# Ranking nanobody variants against a Geodermatophilaceae thiamine-binding domain protein

A lone arginine stands out in a site otherwise rich in alanine and glycine. It sits in a loop leading into a strand, while most of the site is helical. The target is a thiamine-binding protein domain-containing protein from Geodermatophilaceae, and the binder is a 123-residue nanobody (VHH). Every structure and binding outcome here comes from computation rather than experiment.

Target sequence: MVIAEIQVAPSPPGTPDDPHAYVEAAIGVIQGSGLRCEVGALGTTLEGDADAVWATLRAAHEAMMAAGATGGISHLKVATVARTMDSLTAKFR

Starting nanobody: QLQLVESGGGLVQPGGSLRLSCEASGFIFRFDGMGWYRQAPGKQRELVAFINHIDETKYADSVKGRFTISRDNAKNTVYLQMNSLRPEDTAIYYCAKVIFVPVGGERRPDAYWGKGTPVTVSS

Modelled complex:
């Protein structure tokens, strides 16, 4: 079990007509992965099998670049844990 | 502009097979989750098969073992192989770009649906 958080920062973040298009391309990869995920204000958290999580993180970064960003930084936190996102946050909900 | 074009539907006898195809354009296909939905008369549209960007698949219980989803990223195409068809599989089948929301349980397609391809399983 792996839990990860990714914050993507493409440059630029989007186009004049769609100012967050490249950010949204990266988030869309995670949302279309089938993995449990939660989109937050500063990043997106996801969990699953290690190979699937790492592949999804790579694909999210690549998707913002392929969508049109000329550069970008992705900030990753990755944890190997025996707990789920829900079990870690349930007390605060 | 995003487009999804389904083909391969038709009339088939029970126990028969059909292969549906969906050709995608206007987006970067290789990064997206894709799925096949179906809608029978008087029923809600339901997801029957899903494939993600690394070829991991999920199926509705009603079609497991009979339907196989696959993708060809070089052709921007997703397929649904439907075997051992039953009258209950009669529906309009829609290709969609799939966004999966894990908390709250709601599955929803992208803003663009294909036109659908009708499948009728009847004697």
């Amino acid at each position: 079990m792996v839990i990860a958080e990714i914050q993507v920062a493409p440059s630029p973040p989007g186009t004049p007509d769609d100012p967050h298009a490249y950010v949204e391309a990266a988030i869309g990869v995670i949302q279309g992965s089938g993995l449990r995920c939660e989109v937050g204000a500063l990043g997106t958290t996801l969990e699953g099998d290690a190979d699937a999580v790492w592949a999804t993180l790579r694909a999210a970064h690549e998707a913002m670049m392929a969508a049109g960003a000329t550069g970008g930084i992705s900030h990753l936190k990755v944890a190997t844990v025996a707990r789920t996102m829900d079990s870690l946050t349930a007390k605060f909900r | 502009q995003l487009q999804l074009v389904e083909s391969g539907g038709g009339l088939v006898q029970p126990g028969g097979s059909l292969r549906l195809s969906c050709e995608a354009s206007g987006f970067i296909f290789r990064f997206d989750g894709m799925g096949w939905y179906r809608q029978a008369p008087g029923k809600q549209r339901e997801l029957v098969a899903f494939i993600n960007h690394i070829d991991e698949t999920k199926y509705a219980d009603s079609v497991k073992g009979r339907f196989t989803i696959s993708r060809d990223n070089a052709k921007n195409t997703v397929y649904l192989q439907m075997n051992s068809l039953r009258p209950e599989d009669t529906a309009i089948y829609y290709c969609a770009k799939v966004i999966f929301v894990p908390v709250g349980g709601e599955r929803r397609p992208d803003a663009y649906w294909g036109k659908g391809t009708p499948v009728t399983v009847s004697s």

Numbering is sequential along each chain, with no antibody scheme, and residues are the nanobody's unless marked as the target's. At the start, CDR1 lies against the target's helices, CDR2 covers target Ser33 and nearby residues, and CDR3 reaches from target Gln31 to Arg36 and Cys37. Each variant is built on the current lead, initially the starting design, and replaces it only by ranking higher.

## 1. Phe31Glu and Gly33Pro

This pair appears detrimental to predicted binding. In CDR1, Phe31 rests on target Val29, Ala59, Glu62, Ala63 and Ala66, while Gly33 grazes target Gly32. The variant has no reliable pose. A carboxylate probably suits this largely nonpolar patch poorly, especially beside target Glu62, but proline could also distort the loop, so neither mutation can be singled out.

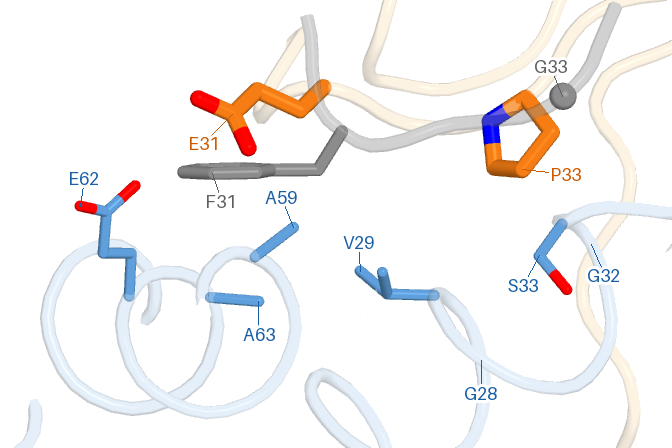
Phe31Glu and Gly33Pro near target Val29, Gly32 and Glu62, with old side chains gray, new ones orange and target residues blue. Each close-up shows one of several predicted models, with close polar atoms joined by dashes; only those that persist from model to model count as bonds in the text.

## 2. His53Trp and Ile99Thr

Should these mutations be made, recognition of the target is expected to deteriorate. His53 in CDR2 sits against target Ser33 and Thr56 and hydrogen-bonds to the latter, while Ile99 in CDR3 leans on target Gln31. The variant cannot be placed with confidence. Tryptophan may be too bulky to keep that bond, and threonine offers less nonpolar surface, so either could contribute.

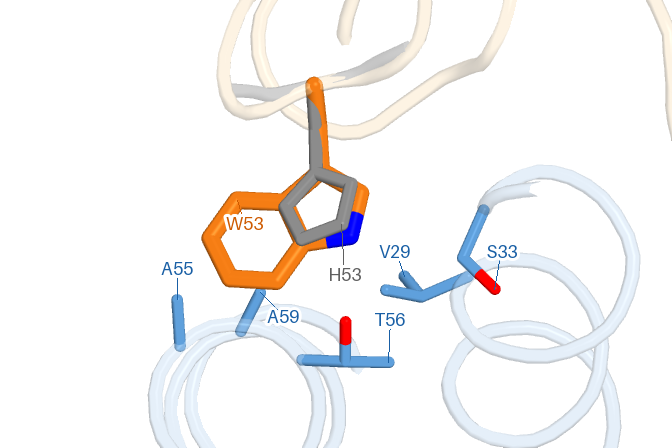
His53Trp, overlaid on the earlier pose, near target Ser33 and Thr56.

## 3. Gly33Asn

The binder bearing Gly33Asn is predicted to underperform the current lead. Gly33 makes only a glancing contact with target Gly32, and with asparagine the pose becomes uncertain. A glycine can matter despite few contacts: it may allow close approach, or a backbone shape that other residues resist.

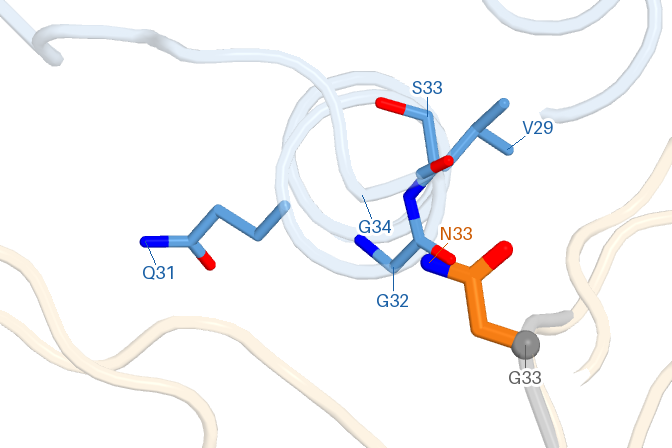
Gly33Asn, overlaid on the earlier pose, near target Gly32, Ser33 and Gly34.

## 4. Phe100His

In the model, Phe100His renders the binder less sticky toward the target. Phe100 in CDR3 forms a backbone-to-backbone hydrogen bond with target Gln31 and lies over target Gly34. Histidine gives no dependable pose. It could in principle keep the backbone bond, so the likelier problem is that its smaller, polar ring covers the glycine less well.

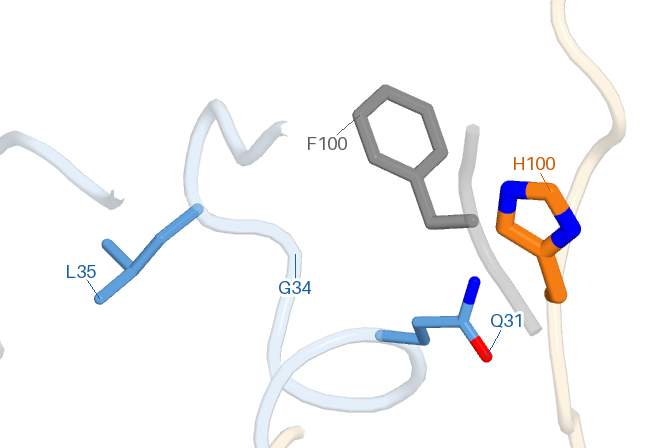
Phe100His beside target Gln31, Gly34 and Leu35.

## 5. Phe31His and Pro102Ser

With both in place, the binder appears to match the current lead in predicted binding. His31 retains target Val29, Glu62 and Ala63 but gives up Ala59 and Ala66. In CDR3, Pro102 presses against target Arg36 and Cys37, whereas serine only brushes the cysteine. The contacts don't explain why these losses are tolerated, and neither mutation is kept.

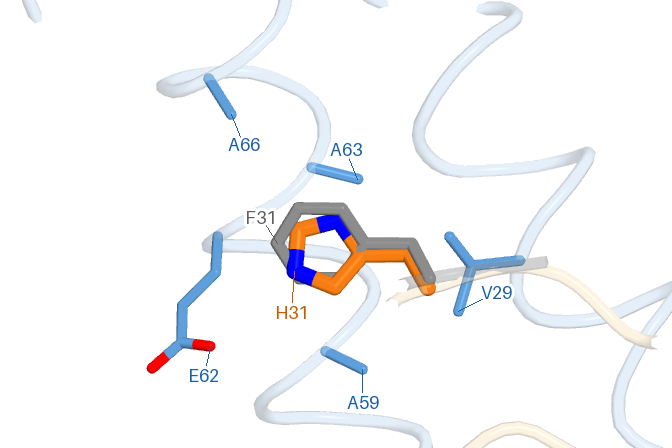
Phe31His among target Val29, Ala59, Glu62, Ala63 and Ala66.

## 6. Val103Ile and Arg107Gln

These CDR3 mutations appear beneficial to predicted binding, and both enter the current lead. Val103 skims target Arg36, while isoleucine makes no lasting contact. Arg107 has no steady partner, but glutamine settles against target Arg36 and hydrogen-bonds to the backbone of target Cys37.

A neutral amide plausibly approaches the target's arginine more easily than another positive charge does. The contacts make that a reasonable hypothesis, though this variant doesn't separate the two mutations.

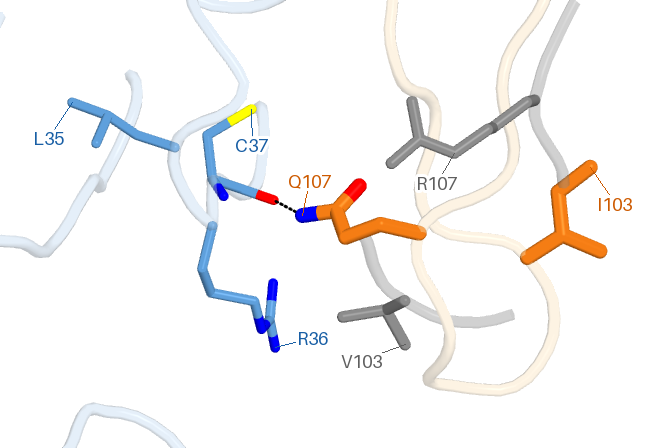
Arg107Gln and Val103Ile near target Leu35, Arg36 and Cys37, with the old binder overlaid on the new pose.

## 7. Ile99Glu

Make this mutation and predicted recognition deteriorates sharply. Ile99 lies against target Gln31, whereas the glutamate variant finds no convincing pose. The likely cost is pulling a carboxylate partly out of water where a nonpolar side chain sits comfortably.

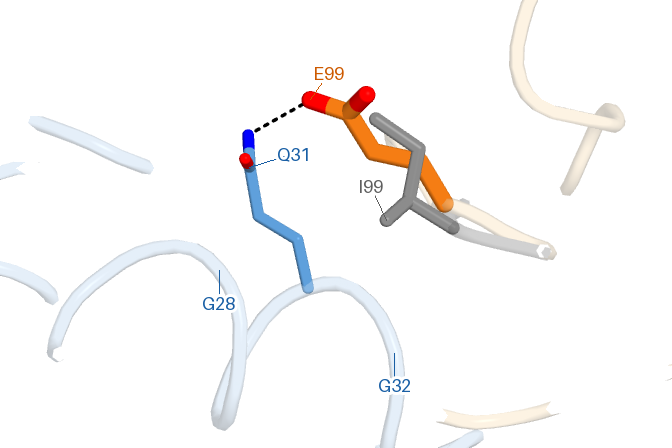
Ile99Glu beside target Gly28, Gln31 and Gly32.

## 8. Phe50Gly and Phe100Tyr

The binder bearing this pair falls far below the current lead in predicted binding. Phe50 in CDR2 covers target Ser33 and Gly34, and Phe100 meets the same glycine while bonding to the backbone of target Gln31. No trustworthy pose remains. Removing one ring probably leaves a gap, and adding a hydroxyl to the other may crowd the interface, but their shares are unknown.

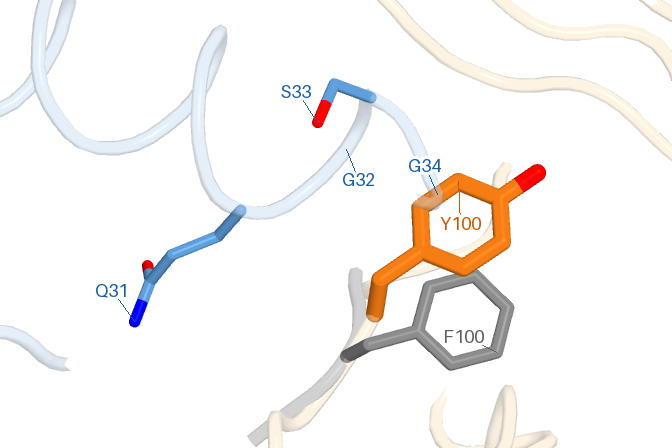
Phe100Tyr beside target Gln31, Gly32, Ser33 and Gly34.

## 9. Val98Thr

As modelled, Val98Thr makes the binder less sticky. Both side chains only skim target Gly32, yet Gln107 loses its contact with target Arg36 and its bond to the backbone of target Cys37. Threonine is shaped like valine but polar, which suggests that the nonpolar Val98 helps hold CDR3 in position.

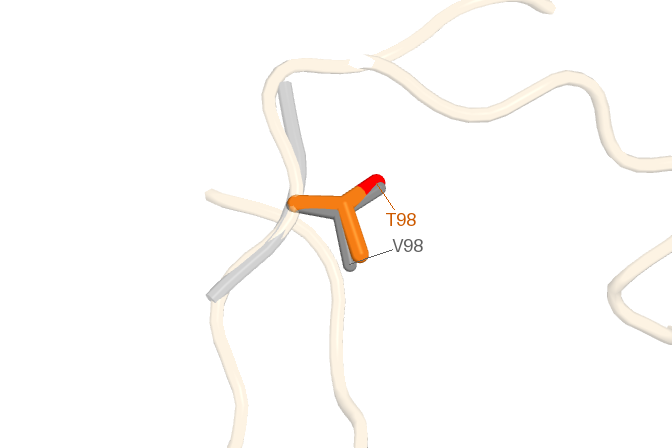
Val98Thr, with no target residue close enough to be drawn.

## 10. Gly33Thr

With Gly33Thr in place, the binder is expected to trail the current lead by a wide margin. The light contact with target Gly32 gives way to an unresolved pose. Threonine branches right next to the backbone, and, as with asparagine, the simplest reading is that this position has little room for a side chain.

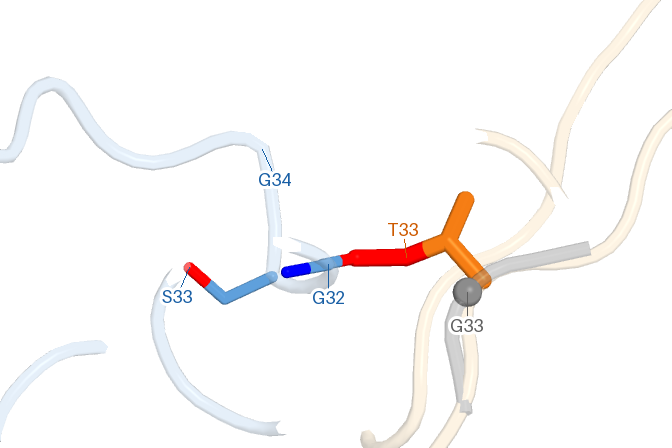
Gly33Thr beside target Gly32, Ser33 and Gly34.

## 11. Gly33Val and Ile54Trp

This combination appears highly detrimental to predicted binding. Gly33 lies just within reach of target Gly32, and Ile54 in CDR2 fits against target Ala52 and Ala55. The variant's placement is unreliable. Given the earlier Gly33 mutations, valine could account for the drop, so we learn little about whether tryptophan fits over the two alanines.

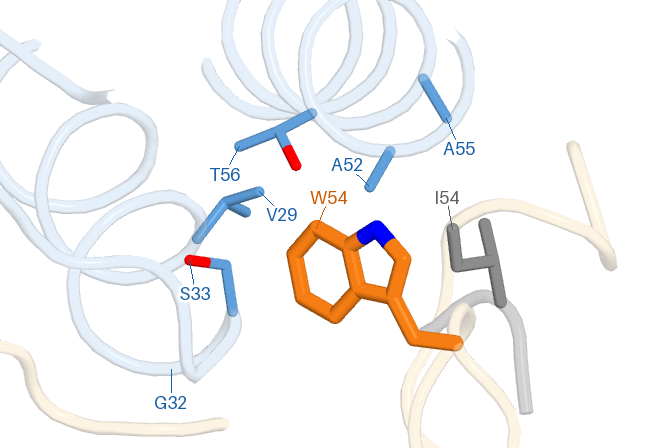
Ile54Trp near target Ala52, Ala55 and Thr56.

## 12. Glu56Leu and Gln107Leu

Should both be made, computed recognition will deteriorate greatly. Glu56 in CDR2 hardly reaches target Ala52, while Gln107 engages target Arg36 and the backbone of Cys37. No clear pose emerges. Leucine's side chain cannot hydrogen-bond as glutamine's does, which is a plausible cause, although Glu56Leu may also contribute.

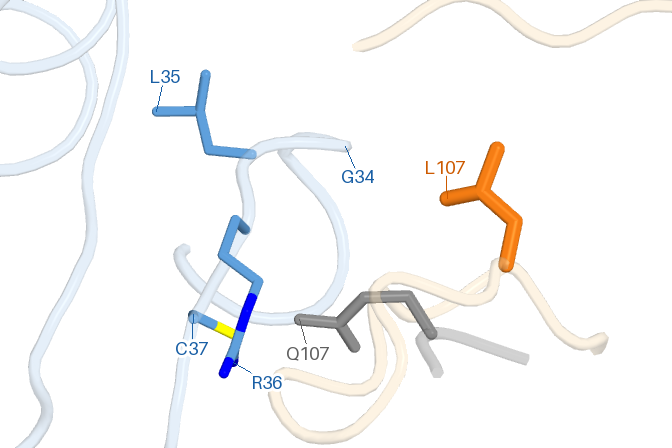
Gln107Leu, overlaid on the earlier pose, near target Leu35, Arg36 and Cys37.

## 13. Pro102Val

The binder bearing Pro102Val is predicted to outperform the current lead, and takes its place. By this stage Pro102 only grazes target Cys37, and valine lightly touches target Arg36, Cys37 and Glu38. The clearer change is at Gln107, which gains a hydrogen bond to the backbone of target Leu35. Removing proline's ring constraint may let CDR3 settle so that the glutamine is better aligned.

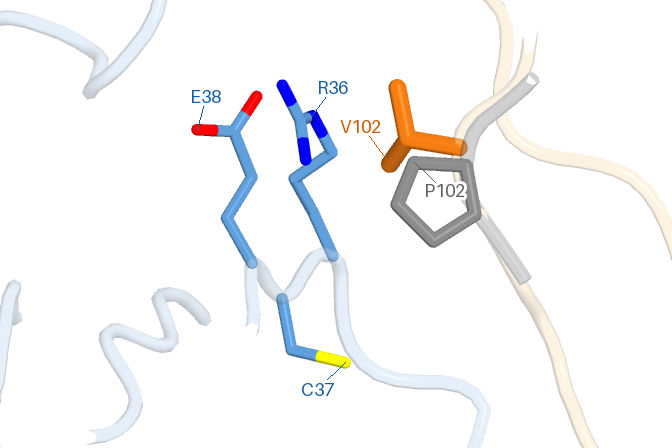
Pro102Val beside target Arg36, Cys37 and Glu38.

## 14. Ile99Lys

In the model, Ile99Lys leaves the binder about as sticky as before, so isoleucine stays. Both residues rest on target Gln31. Lysine's long hydrocarbon stem can probably stand in for isoleucine while its charged tip stays in water, something the shorter, negatively charged glutamate may not manage.

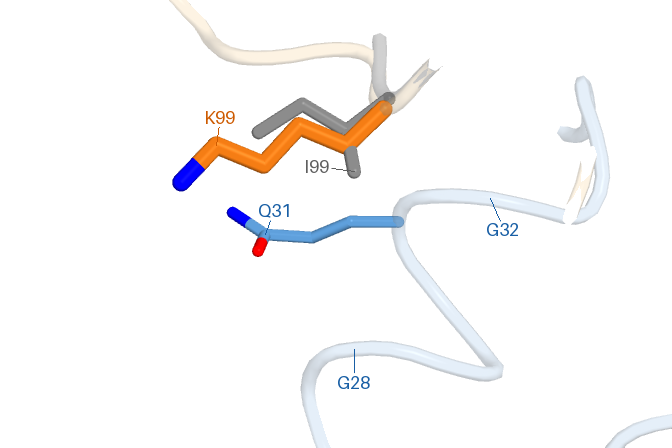
Ile99Lys beside target Gly28, Gln31 and Gly32.

## 15. Val98Tyr

With Val98Tyr in place, predicted binding falls far short of the current lead's. Valine scarcely meets target Gly32, yet tyrosine leaves the whole pose in doubt. Together with Val98Thr, this suggests a structural position that needs a side chain both compact and nonpolar.

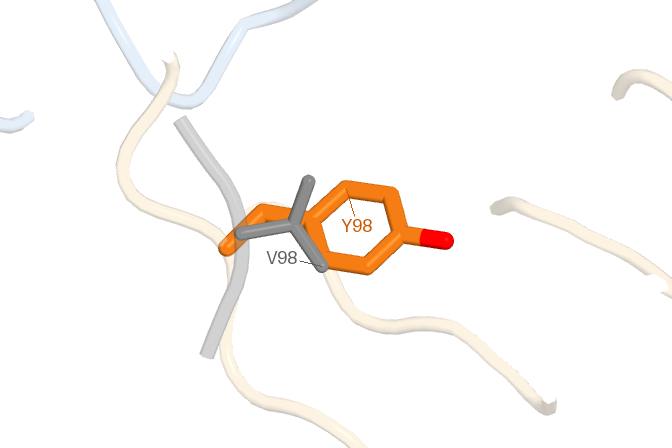
Val98Tyr, with no target residue near enough to show.

## 16. Phe50Thr and Phe100Lys

These mutations appear strongly detrimental to computed binding. In the current lead both rings meet target Gly34, with Phe50 also on target Ser33 and Phe100 bonded to the backbone of target Gln31. The variant has no credible pose. Glycine leaves the backbone exposed, and flat rings probably cover it better than threonine or lysine can, though neither mutation is tested alone.

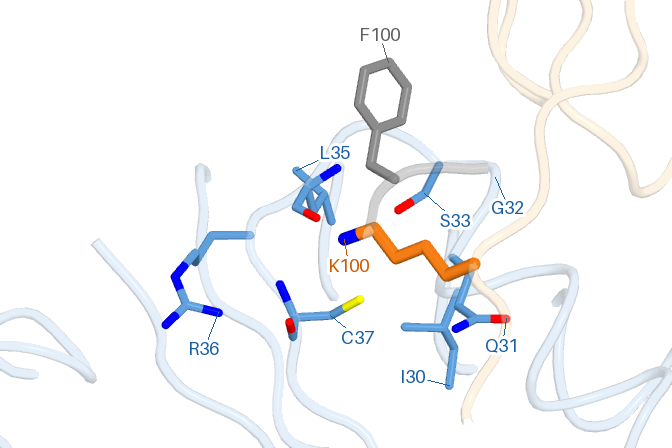
Phe100Lys, overlaid on the earlier pose, near target Gln31, Ser33 and Leu35.

## 17. Asp32Tyr

Make this mutation and predicted recognition improves greatly, so it joins the current lead. Asp32 in CDR1 has no consistent contact with the target. Tyrosine lies across target Gly28 and Val29 and hydrogen-bonds to the backbone of target Ala25.

A glycine in a helix leaves a shallow hollow, which the ring plausibly fills while its hydroxyl reaches the backbone. An idle position thus acquires both nonpolar and polar contacts.

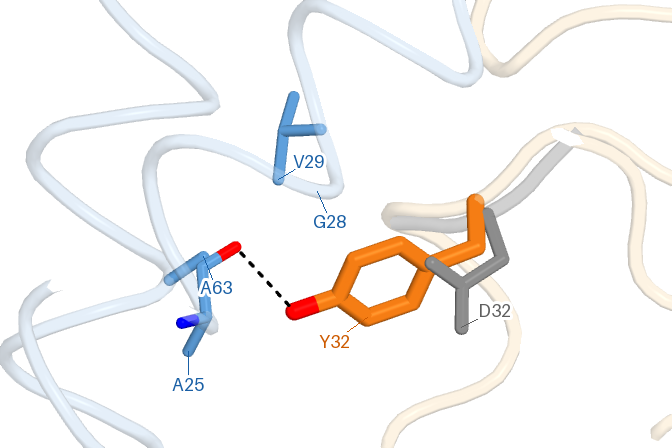
Asp32Tyr beside target Ala25, Gly28, Val29 and Ala63.

## 18. Asn52Asp

The binder bearing Asn52Asp is predicted to do far worse than the current lead. Asn52 in CDR2 nestles against target Ser33 and hydrogen-bonds to its backbone, whereas aspartate yields no firm pose. The two are nearly the same shape, so chemistry is the likely cause: aspartate lacks the amide's hydrogen-bond donor and may face a backbone carbonyl with a negative charge.

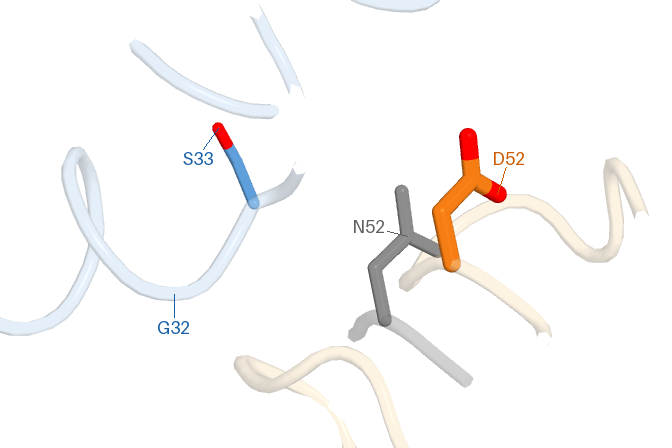
Asn52Asp beside target Gly32 and Ser33.

## 19. Tyr32Val

As computed, Tyr32Val renders the binder less sticky, and tyrosine is retained. Valine holds no stable contact, losing both the bond to target Ala25 and the packing against target Gly28 and Val29. Being nonpolar seems insufficient here without tyrosine's reach, and perhaps its hydroxyl.

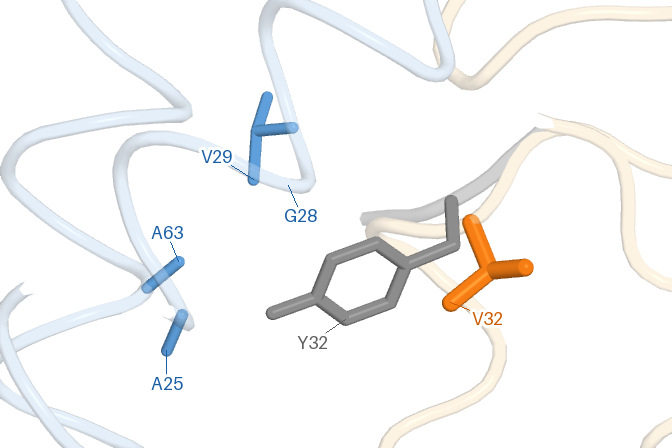
Tyr32Val beside target Ala25, Gly28, Val29 and Ala63.

## The best design

Variant 17 is the best overall, carrying Asp32Tyr, Pro102Val, Val103Ile and Arg107Gln. Its predicted binding is far better than the starting design's, and its interface is modelled with confidence.

Final nanobody: QLQLVESGGGLVQPGGSLRLSCEASGFIFRFYGMGWYRQAPGKQRELVAFINHIDETKYADSVKGRFTISRDNAKNTVYLQMNSLRPEDTAIYYCAKVIFVVIGGEQRPDAYWGKGTPVTVSS

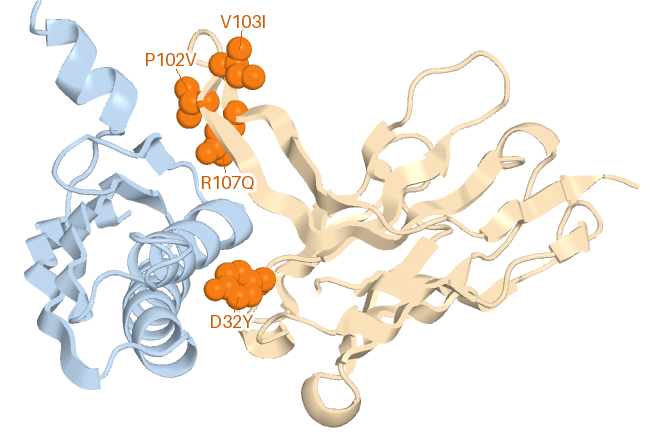
The whole final complex, with the target pale blue, the binder pale orange and side chains that differ from the start as orange spheres.

## What this target wants from a binder

The predictions favor rings over the target's small residues and hydrogen bonds to its exposed backbone. Tyr32 supplies both around target Ala25, Gly28 and Val29. Phe50 and Phe100 cover target Gly34, and Phe31 occupies the alanine-rich patch, where histidine is tolerated alongside Pro102Ser. Neutral amides are favored at positions 52 and 107, where asparagine bonds to the backbone of target Ser33 and glutamine to the backbone on either side of target Arg36.

Position 99 accepts isoleucine or lysine against target Gln31. Ile28, His53, Ile54 and Lys58 complete the interface, although none is varied alone. Three residues with little direct contact also matter, probably through loop shape or fit: the predictions prefer glycine at 33 and valine at both 98 and 102.

They disfavor a negative charge at 52 or 99, every side chain tried at 33, a polar or bulky residue at 98, histidine at 100, and a short side chain at 32.